Side-chain preferences of a minibinder against Rotaria nuclear transport factor 2

A phenylalanine stands out from the β-sheet of nuclear transport factor 2 from Rotaria, the target considered here. With a second phenylalanine, an isoleucine and a leucine, it forms a nonpolar patch bordered by polar side chains. All structures and binding effects described here are predictions drawn from computer-modelled interfaces, and none is measured.

Target sequence: MSVATNSSQAISLPSIEQLSHQFTEWFYTSWNTLTTFTSDHFFPDCQLTLIHENHRRVLGSYYVCDLLRSYVANQDLRFTPNIQSNKAQESKHGLVLLQMHGTIHQRGTCVGIFDQSFGLIRDPTHSNNYLIKFCFLNMQTQQSQQQQQQLISTNLPTPTYLVDIMQNYDQTVQQQIDSTDYIIDDGDDSD

Starting minibinder, 91 residues: MKKFNLDEDFAELFNFVLNVEDVDKRAYLYIVLLYLIRERNEKGLKGIRELGKEMGFSDEQIEIVGKFFEAVVKGDEVEKVMSYLREFDKS

Predicted structure:
């Protein structure tokens, strides 16, 4: 986690800023090193949208995680976030929105930039933990455009899951996360 | 007038949504974009209207988003599509 905390202050929402910094540090560190970056951090119905590939859709925690890992493992890419550009807000329905910008490096050389937006929701089965419900990724490199078109052809999931994704969004917002707003872990890492 | 084409114009939608300052509207619109990618039909329209109700938006606000969705699905003029987004953002 990159940011300590302002928890000692008499403020209403130190957890969102702390969550943002802790998530950002964990996400990009684990991704770039392929250490703790597993599908367990994504909802089973997580959707990744690749803006730079004509909004190509990748559905499912396994497929999303595998694609993201492949950028690091197979293309030797490293994603360096600009934490000062980080924007984090919680909607009244408990969805945490994070926006990140940064640079992409390959063997120490900057080869592009990226923008990434996340929707996080508290894990209903492991309290005080957050999972990625959706992610939008926009990578601007020449290599990513060529390879992602091929991946779209081979990794497009069967359409039968589309209804499940919409139902899960509705149910998640309605059930646990929506009772007070979104699903932000009240006892985040500070628990 | 240029007609909206999702493959060519999705980035414009995304950039608009990214800059919506009201976090509740931005959250709703992000999910609407996910529906546009995966379910561009009456079922998807029903889903986003139900979601808007669950998220506490007014009937007027939900109707604007519904018109936006329909305009994208029909391939309406780009300016008409974008005008619905602006109308929702201001509501």
């Amino acid at each position: 986690m990159s940011v300590a905390t302002n928890s000692s202050q008499a403020i209403s929402l130190p957890s969102i800023e702390q969550l943002s910094h802790q998530f950002t540090e964990w996400f990009y560190t684990s991704w770039n090193t392929l250490t703790t970056f597993t599908s367990d951090h994504f909802f089973p119905d997580c959707q990744l949208t690749l803006i730079h590939e004509n909004h190509r859709r990748v559905l499912g925690s396994y497929y999303v995680c595998d694609l993201l890992r492949s950028y690091v493992a197979n293309q030797d890419l490293r994603f360096t976030p600009n934490i000062q550009s980080n924007k984090a807000q919680e909607s009244k329905h408990g969805l945490v929105l994070l926006q990140m910008h940064g640079t992409i490096h390959q063997r120490g050389t900057c080869v592009g930039i990226f923008d990434q937006s996340f929707g996080l929701i508290r894990d209903p089965t492991h309290s005080n933990n957050y999972l990625i419900k959706f992610c939008f990724l926009n990578m601007q490199t020449q290599q990513s455009q060529q390879q992602q078109q091929q991946l779209i052809s081979t990794n497009l999931p069967t359409p039968t899951y589309l209804v499940d994704i919409m139902q899960n969004y509705d149910q998640t917002v309605q059930q646990q996360i929506d009772s007070t707003d979104y699903i932000i872990d009240d006892g985040d890492d500070s628990d | 007038m240029k007609k909206f084409n999702l493959d060519e114009d999705f980035a414009e939608l995304f950039n608009f949504v990214l800059n919506v300052e009201d976090v509740d509207k931005r959250a709703y619109l992000y999910i609407v974009l996910l529906y546009l990618i995966r379910e561009r039909n009456e079922k998807g329209l029903k889903g986003i209207r139900e979601l808007g109700k669950e998220m506490g938006f007014s009937d007027e606000q939900i109707e604007i988003v519904g018109k936006f969705f329909e305009a994208v699905v029909k391939g309406d003029e780009v300016e008409k599509v974008m005008s619905y987004l602006r109308e929702f953002d201001k509501s």

That phenylalanine is target F136. The starting binder meets it with F10 and F14 from helix 1 and with Y30 and L34 from helix 2, while helix 3 reaches the target loop bearing H93. Each mutant is made from, and compared with, the working design, meaning the best sequence up to that point.

1. V23P alters a valine near the start of helix 2 that rests against target Q89, E90 and S91. The mutant is expected to be a much weaker binder. It has no reliable modelled placement on the target, perhaps because proline restricts the backbone and cannot reproduce the fit of valine.

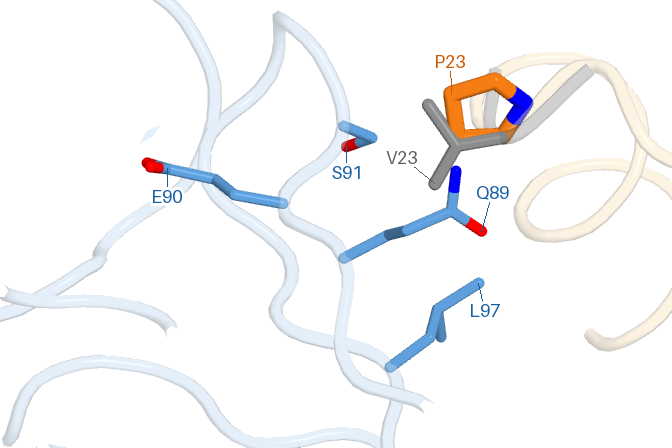
V23P is shown with the old side chain in gray, the new one in orange, and target Q89, E90, S91 and L97 in blue. Only one of the repeated predictions is pictured each time, with dashes for its possible hydrogen bonds; the discussion ignores those that don't recur across predictions.

2. F10Y and Y30A change two aromatic residues: F10 lies against target I51, H55 and F136, and Y30 against target L97, F134 and F136. Together they are predicted to be highly damaging, and no dependable complex emerges. Removing the Y30 ring plausibly uncovers the nonpolar patch, although the added hydroxyl at position 10 may also contribute.

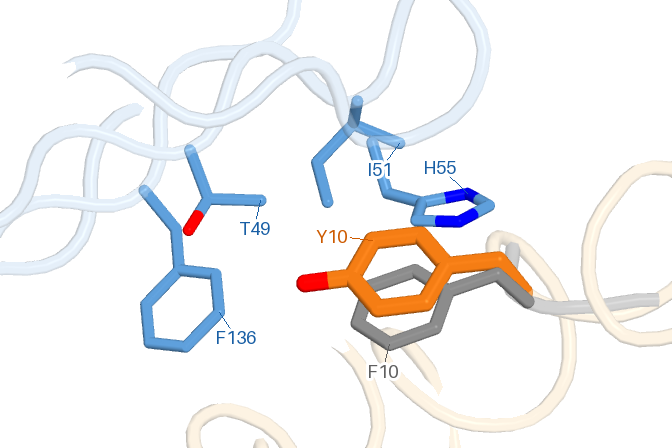
F10Y is shown with target T49, I51, H55 and F136.

3. E54R reverses the charge of a helix 3 residue that only grazes target H93. This mutant is predicted to bind better and becomes the working design. Arginine lightly contacts target H93 and D186, and the binder shifts, gaining hydrogen bonds from D7 to target H55 and from the L18 backbone to target Q99. A positive charge probably suits the target's acidic tail.

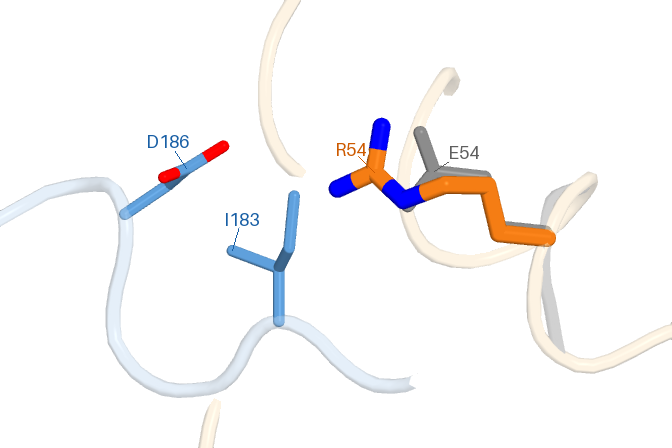
E54R appears beside target I183 and D186.

4. F14V shrinks a helix 1 side chain that sits on target I51, S117 and F136. Far worse binding is predicted. The binder's position becomes uncertain, and the likely explanation is that valine is too short to fill the space occupied by the ring.

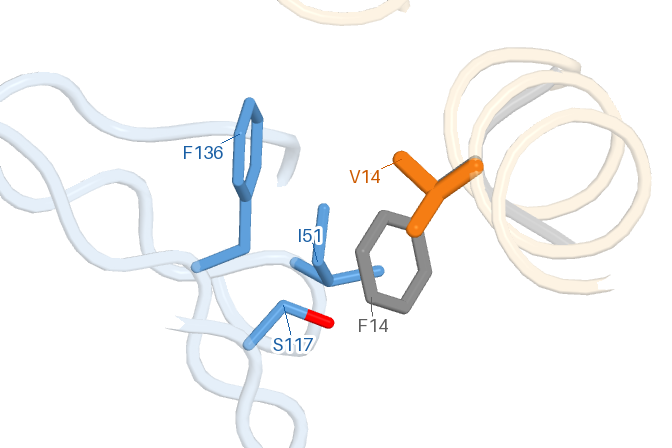
F14V is drawn with target I51, S117 and F136.

5. D24Y and Y35K both fall in helix 2. D24 contacts target K92 and hydrogen-bonds to its backbone, whereas Y35 has no consistent partner. The pair is expected to give a much weaker binder, with no well-defined arrangement on the target. Loss of the aspartate's hydrogen bond is a reasonable suspect, but the two effects cannot be separated.

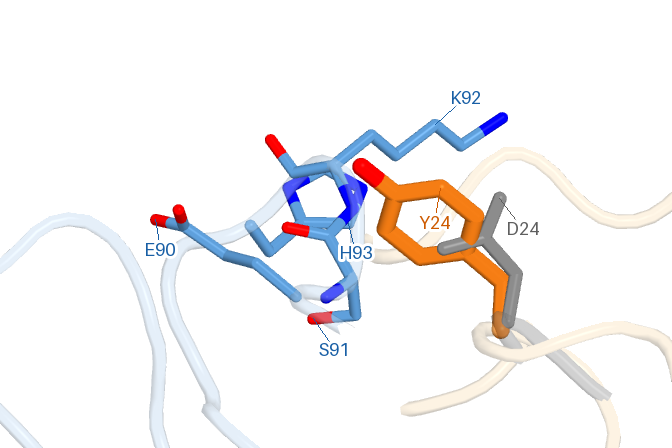
D24Y is shown near target E90, S91, K92 and H93.

6. F14P puts proline in place of the ring that meets target I51, S117 and F136. The substitution is predicted to be severely damaging. No trustworthy placement is found. Proline removes the aromatic surface and, lacking an amide hydrogen, probably disturbs helix 1 as well.

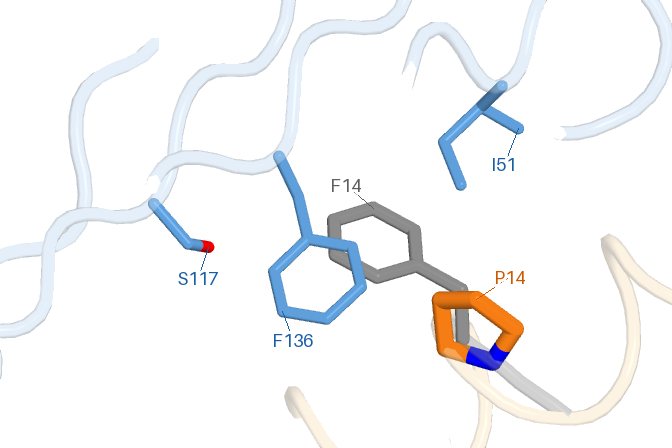
F14P appears with target I51, S117 and F136.

7. R26F replaces a helix 2 arginine that hydrogen-bonds to target Q89 and Q99 and leans on L97, while L51I alters a helix 3 residue that brushes target I183. The mutant is predicted to bind far worse, and its interface cannot be modelled with confidence. Phenylalanine's inability to make those hydrogen bonds may be responsible, though L51I cannot be excluded.

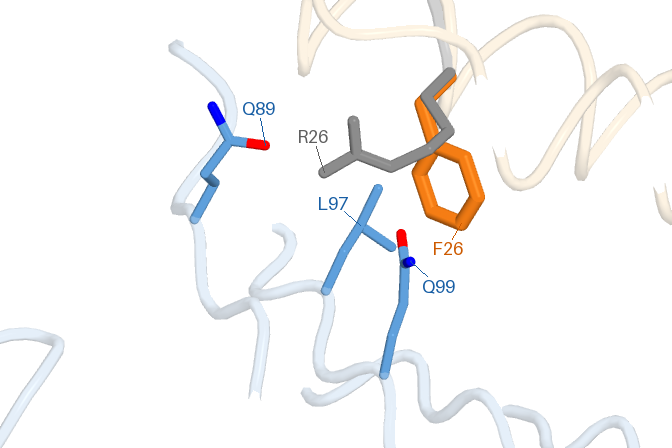
R26F is drawn beside target Q89, L97 and Q99.

8. A27L enlarges a helix 2 alanine in faint contact with target S91, L95 and L97. A much weaker binder is expected. The model settles on no reliable complex, suggesting that there is too little room here for leucine.

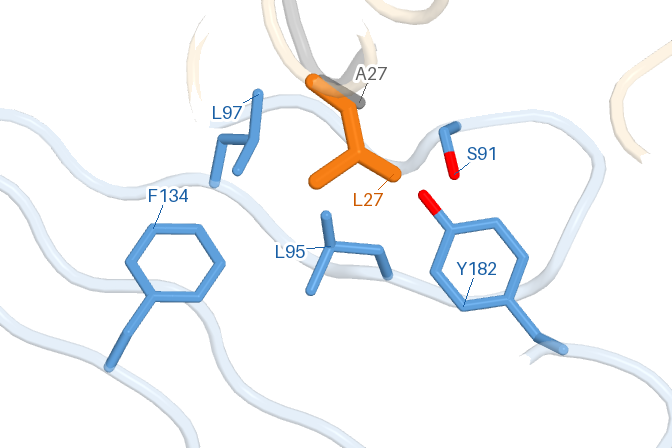
A27L is shown among target S91, L95, L97, F134 and Y182.

9. L18T changes a helix 1 leucine that contacts target Q99 through packing and a backbone hydrogen bond. Its partner, R38F, replaces a helix 2 arginine lying against the like-charged target R57. The combination is predicted to be strongly damaging. T18 keeps the hydrogen bond but loses the packing, F38 meets target Q47, R57 and T158, and binder V23 slips off target L97. The shift may cost more than relief of charge repulsion returns, but neither substitution is tested alone.

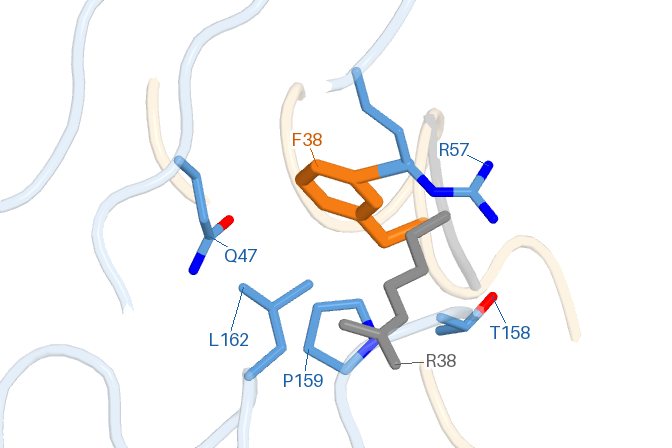
R38F appears with target Q47, R57, T158, P159 and L162.

10. F14Y adds a hydroxyl to the ring seated on target I51, S117 and F136. It is predicted to be advantageous and joins E54R in the working design. Tyrosine preserves the packing and hydrogen-bonds to target D115 and S117, although binder L18 and R26 lose their bonds to target Q99. Taken with the valine and proline results, this suggests that the position needs a ring and rewards a polar tip that reaches the edge of the patch.

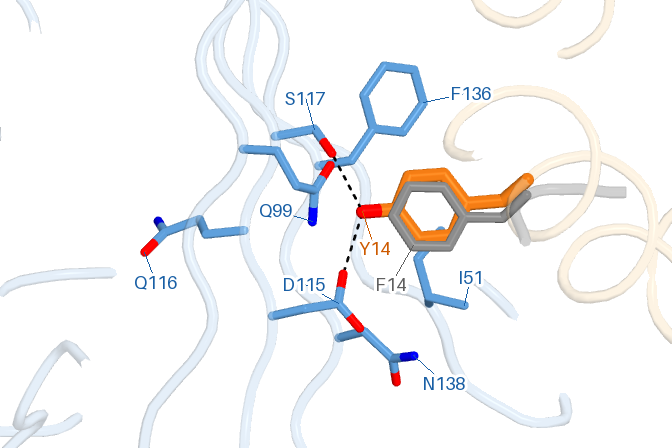
F14Y is shown with target I51, Q99, D115, Q116, S117, F136 and N138.

11. R26H shortens the arginine that now hydrogen-bonds to target Q89, rests on L97 and lies near the positive K87. Binding is predicted to be far worse. Histidine retains the Q89 and L97 contacts, while the binder moves and its F10 leaves target T49. The local contacts do not explain so large an effect, though arginine's reach may matter.

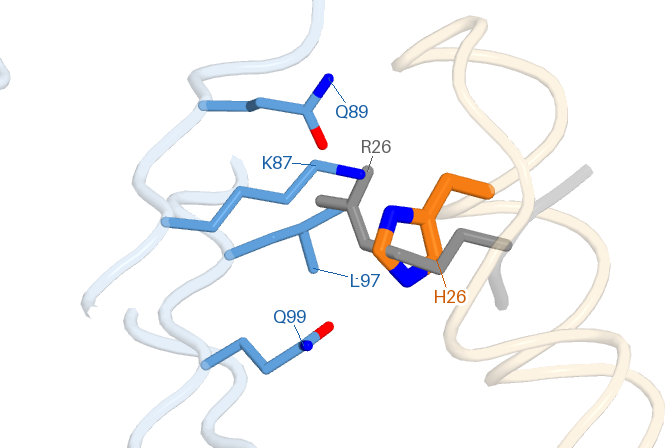
R26H is drawn with target K87, Q89, L97 and Q99.

12. L6H alters a helix 1 leucine that skims target H55, and L34T a helix 2 leucine set against target Q47, F134 and F136. This mutant is expected to be a weaker binder. H6 packs against target H55 and bonds to it through its own backbone, but T34 loses target Q47, and binder F10 loses target T49 and F136. The smaller, more polar threonine may cover the patch less well, although its effect is not isolated.

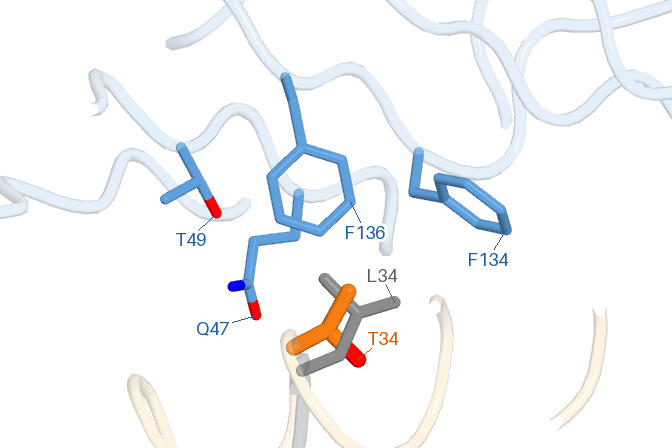
L34T appears beside target Q47, T49, F134 and F136.

13. A27F places a ring where alanine just reaches target S91, L95 and L97. The prediction is for far worse binding. Phenylalanine does engage target L95, L97 and F134, but binder F10 comes away from target T49 and F136, and Y14 stops packing against target S117. As with leucine, bulk here seems to prevent the helices from seating closely.

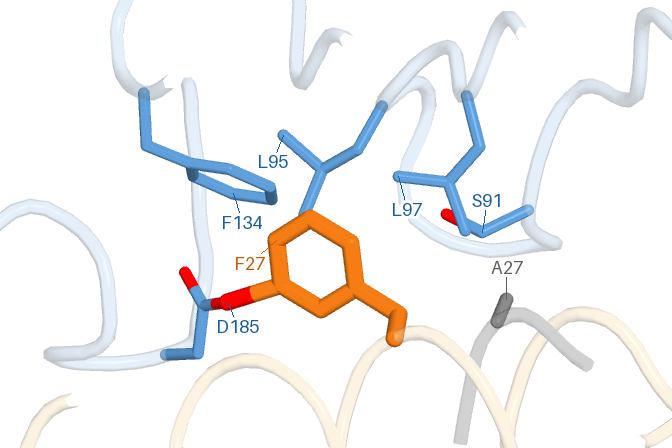
A27F is shown with target S91, L95, L97, F134 and D185.

14. V23T exchanges a methyl for a hydroxyl in the valine that contacts target Q89, E90, S91 and L97. The substitution is predicted to be very damaging and leaves the binding geometry unresolved. Because threonine has nearly the shape of valine, nonpolar character is probably important here.

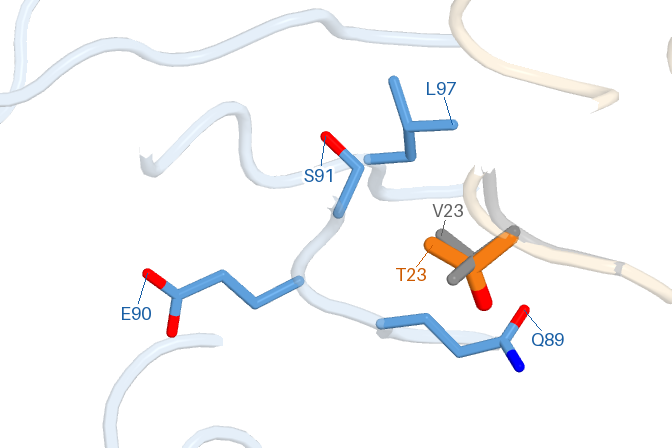
V23T is drawn near target Q89, E90, S91 and L97.

15. D7E lengthens a helix 1 aspartate in marginal contact with target N54 and H55. It is predicted to be tolerated, with essentially unchanged binding, and is not carried forward. Glutamate rests against target N54 as the binder shifts. This peripheral site apparently accommodates either acid.

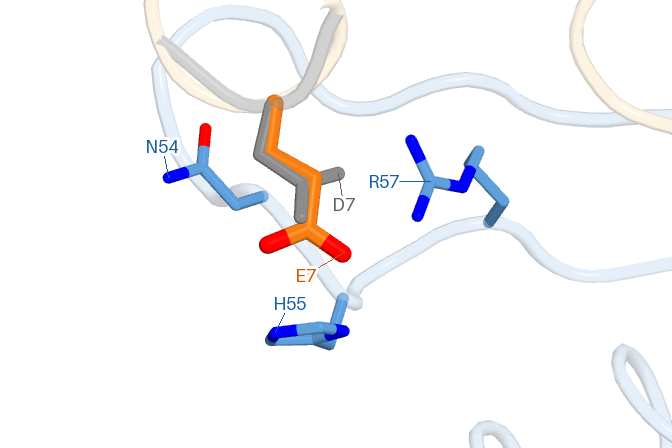
D7E appears with target N54, H55 and R57.

16. F10D puts a carboxylate in place of the ring covering target T49, I51, H55 and F136. The mutant is predicted to bind worse. Aspartate keeps target I51 and hydrogen-bonds to the backbone of target H52, but the other packing disappears, as does the bond from binder Y14 to target D115. The new polar contact seems insufficient to repay the lost nonpolar cover.

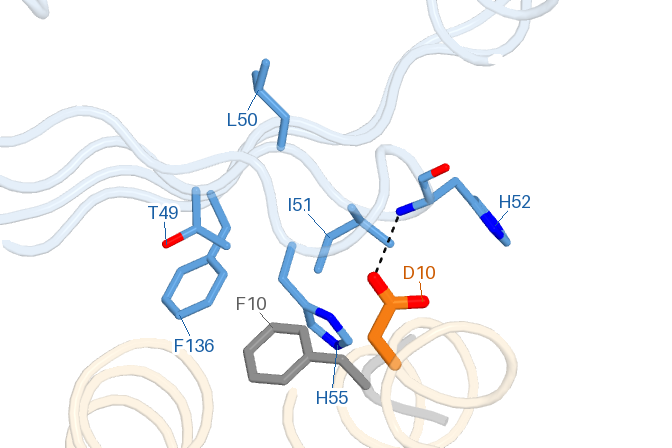
F10D is shown among target T49, L50, I51, H52, H55 and F136.

17. L6Y introduces a ring at the leucine that lightly touches target H55. Predicted binding stays about the same, so the working design keeps leucine. Tyrosine only grazes target R56, consistent with a permissive edge position, although binder F10 and R38 give up some packing.

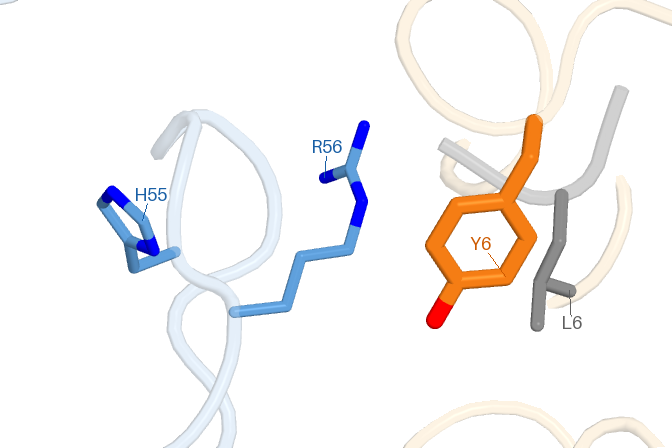
L6Y is drawn beside target H55 and R56.

18. L18K changes a leucine now only loosely touching target K87, Q99 and D115, and I37Q changes a helix 2 isoleucine lying on target T49 and R57. The mutant is expected to be a stronger binder, and both substitutions are kept. K18 packs against target Q99 and forms a salt bridge with target D115. Q37 hydrogen-bonds to target Q47, T49 and H55, including the H55 backbone. Both appear to suit the polar border of the patch, but neither can be credited alone.

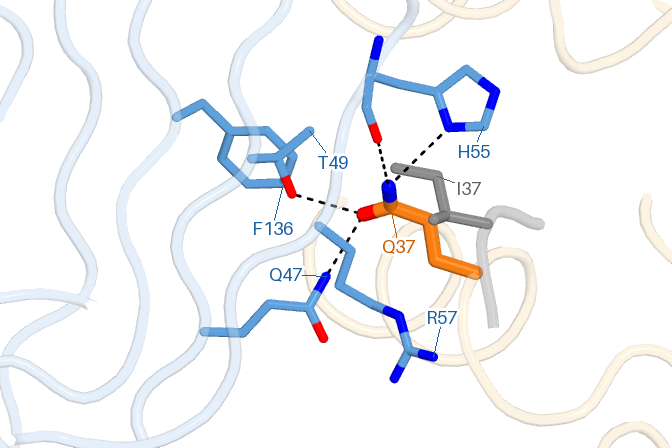
I37Q appears with target Q47, T49, H55, R57 and F136.

The best design of the series carries F14Y, L18K, I37Q and E54R, and is predicted to bind far better than the starting minibinder.

Final sequence: MKKFNLDEDFAELYNFVKNVEDVDKRAYLYIVLLYLQRERNEKGLKGIRELGKRMGFSDEQIEIVGKFFEAVVKGDEVEKVMSYLREFDKS

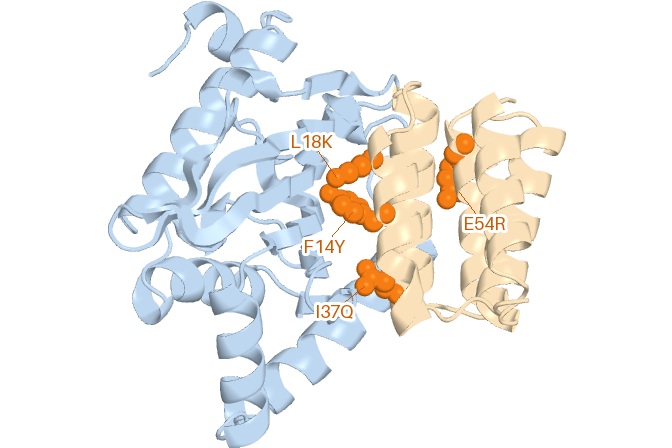
The final complex is shown with the target in pale blue, the binder in pale orange and the side chains that differ from the start as orange spheres.

The predictions favor a binder that covers the nonpolar patch of target I51, L97, F134 and F136 with large hydrophobic side chains. Binder positions 10 and 14 are best served by aromatic rings, with tyrosine at 14 also reaching target D115 and S117. Binder Y30 and L34 complete this cover, although the evidence for them comes from paired substitutions. Early in helix 2, the preferred residues are a nonpolar valine at 23, a long arginine at 26 and a small alanine at 27. Aspartate at 24, bonded to the target K92 backbone, is probably worth retaining.

Around the patch, the predictions favor polar partners: lysine at 18 together with glutamine at 37, and arginine at 54 near the target's acidic tail. Binder positions 6 and 7 allow some variation. The changes to avoid, on this computed evidence, are proline at 14 or 23, loss of the ring at 10 or 14, a hydroxyl at 23, a shorter side chain at 26 and added bulk at 27.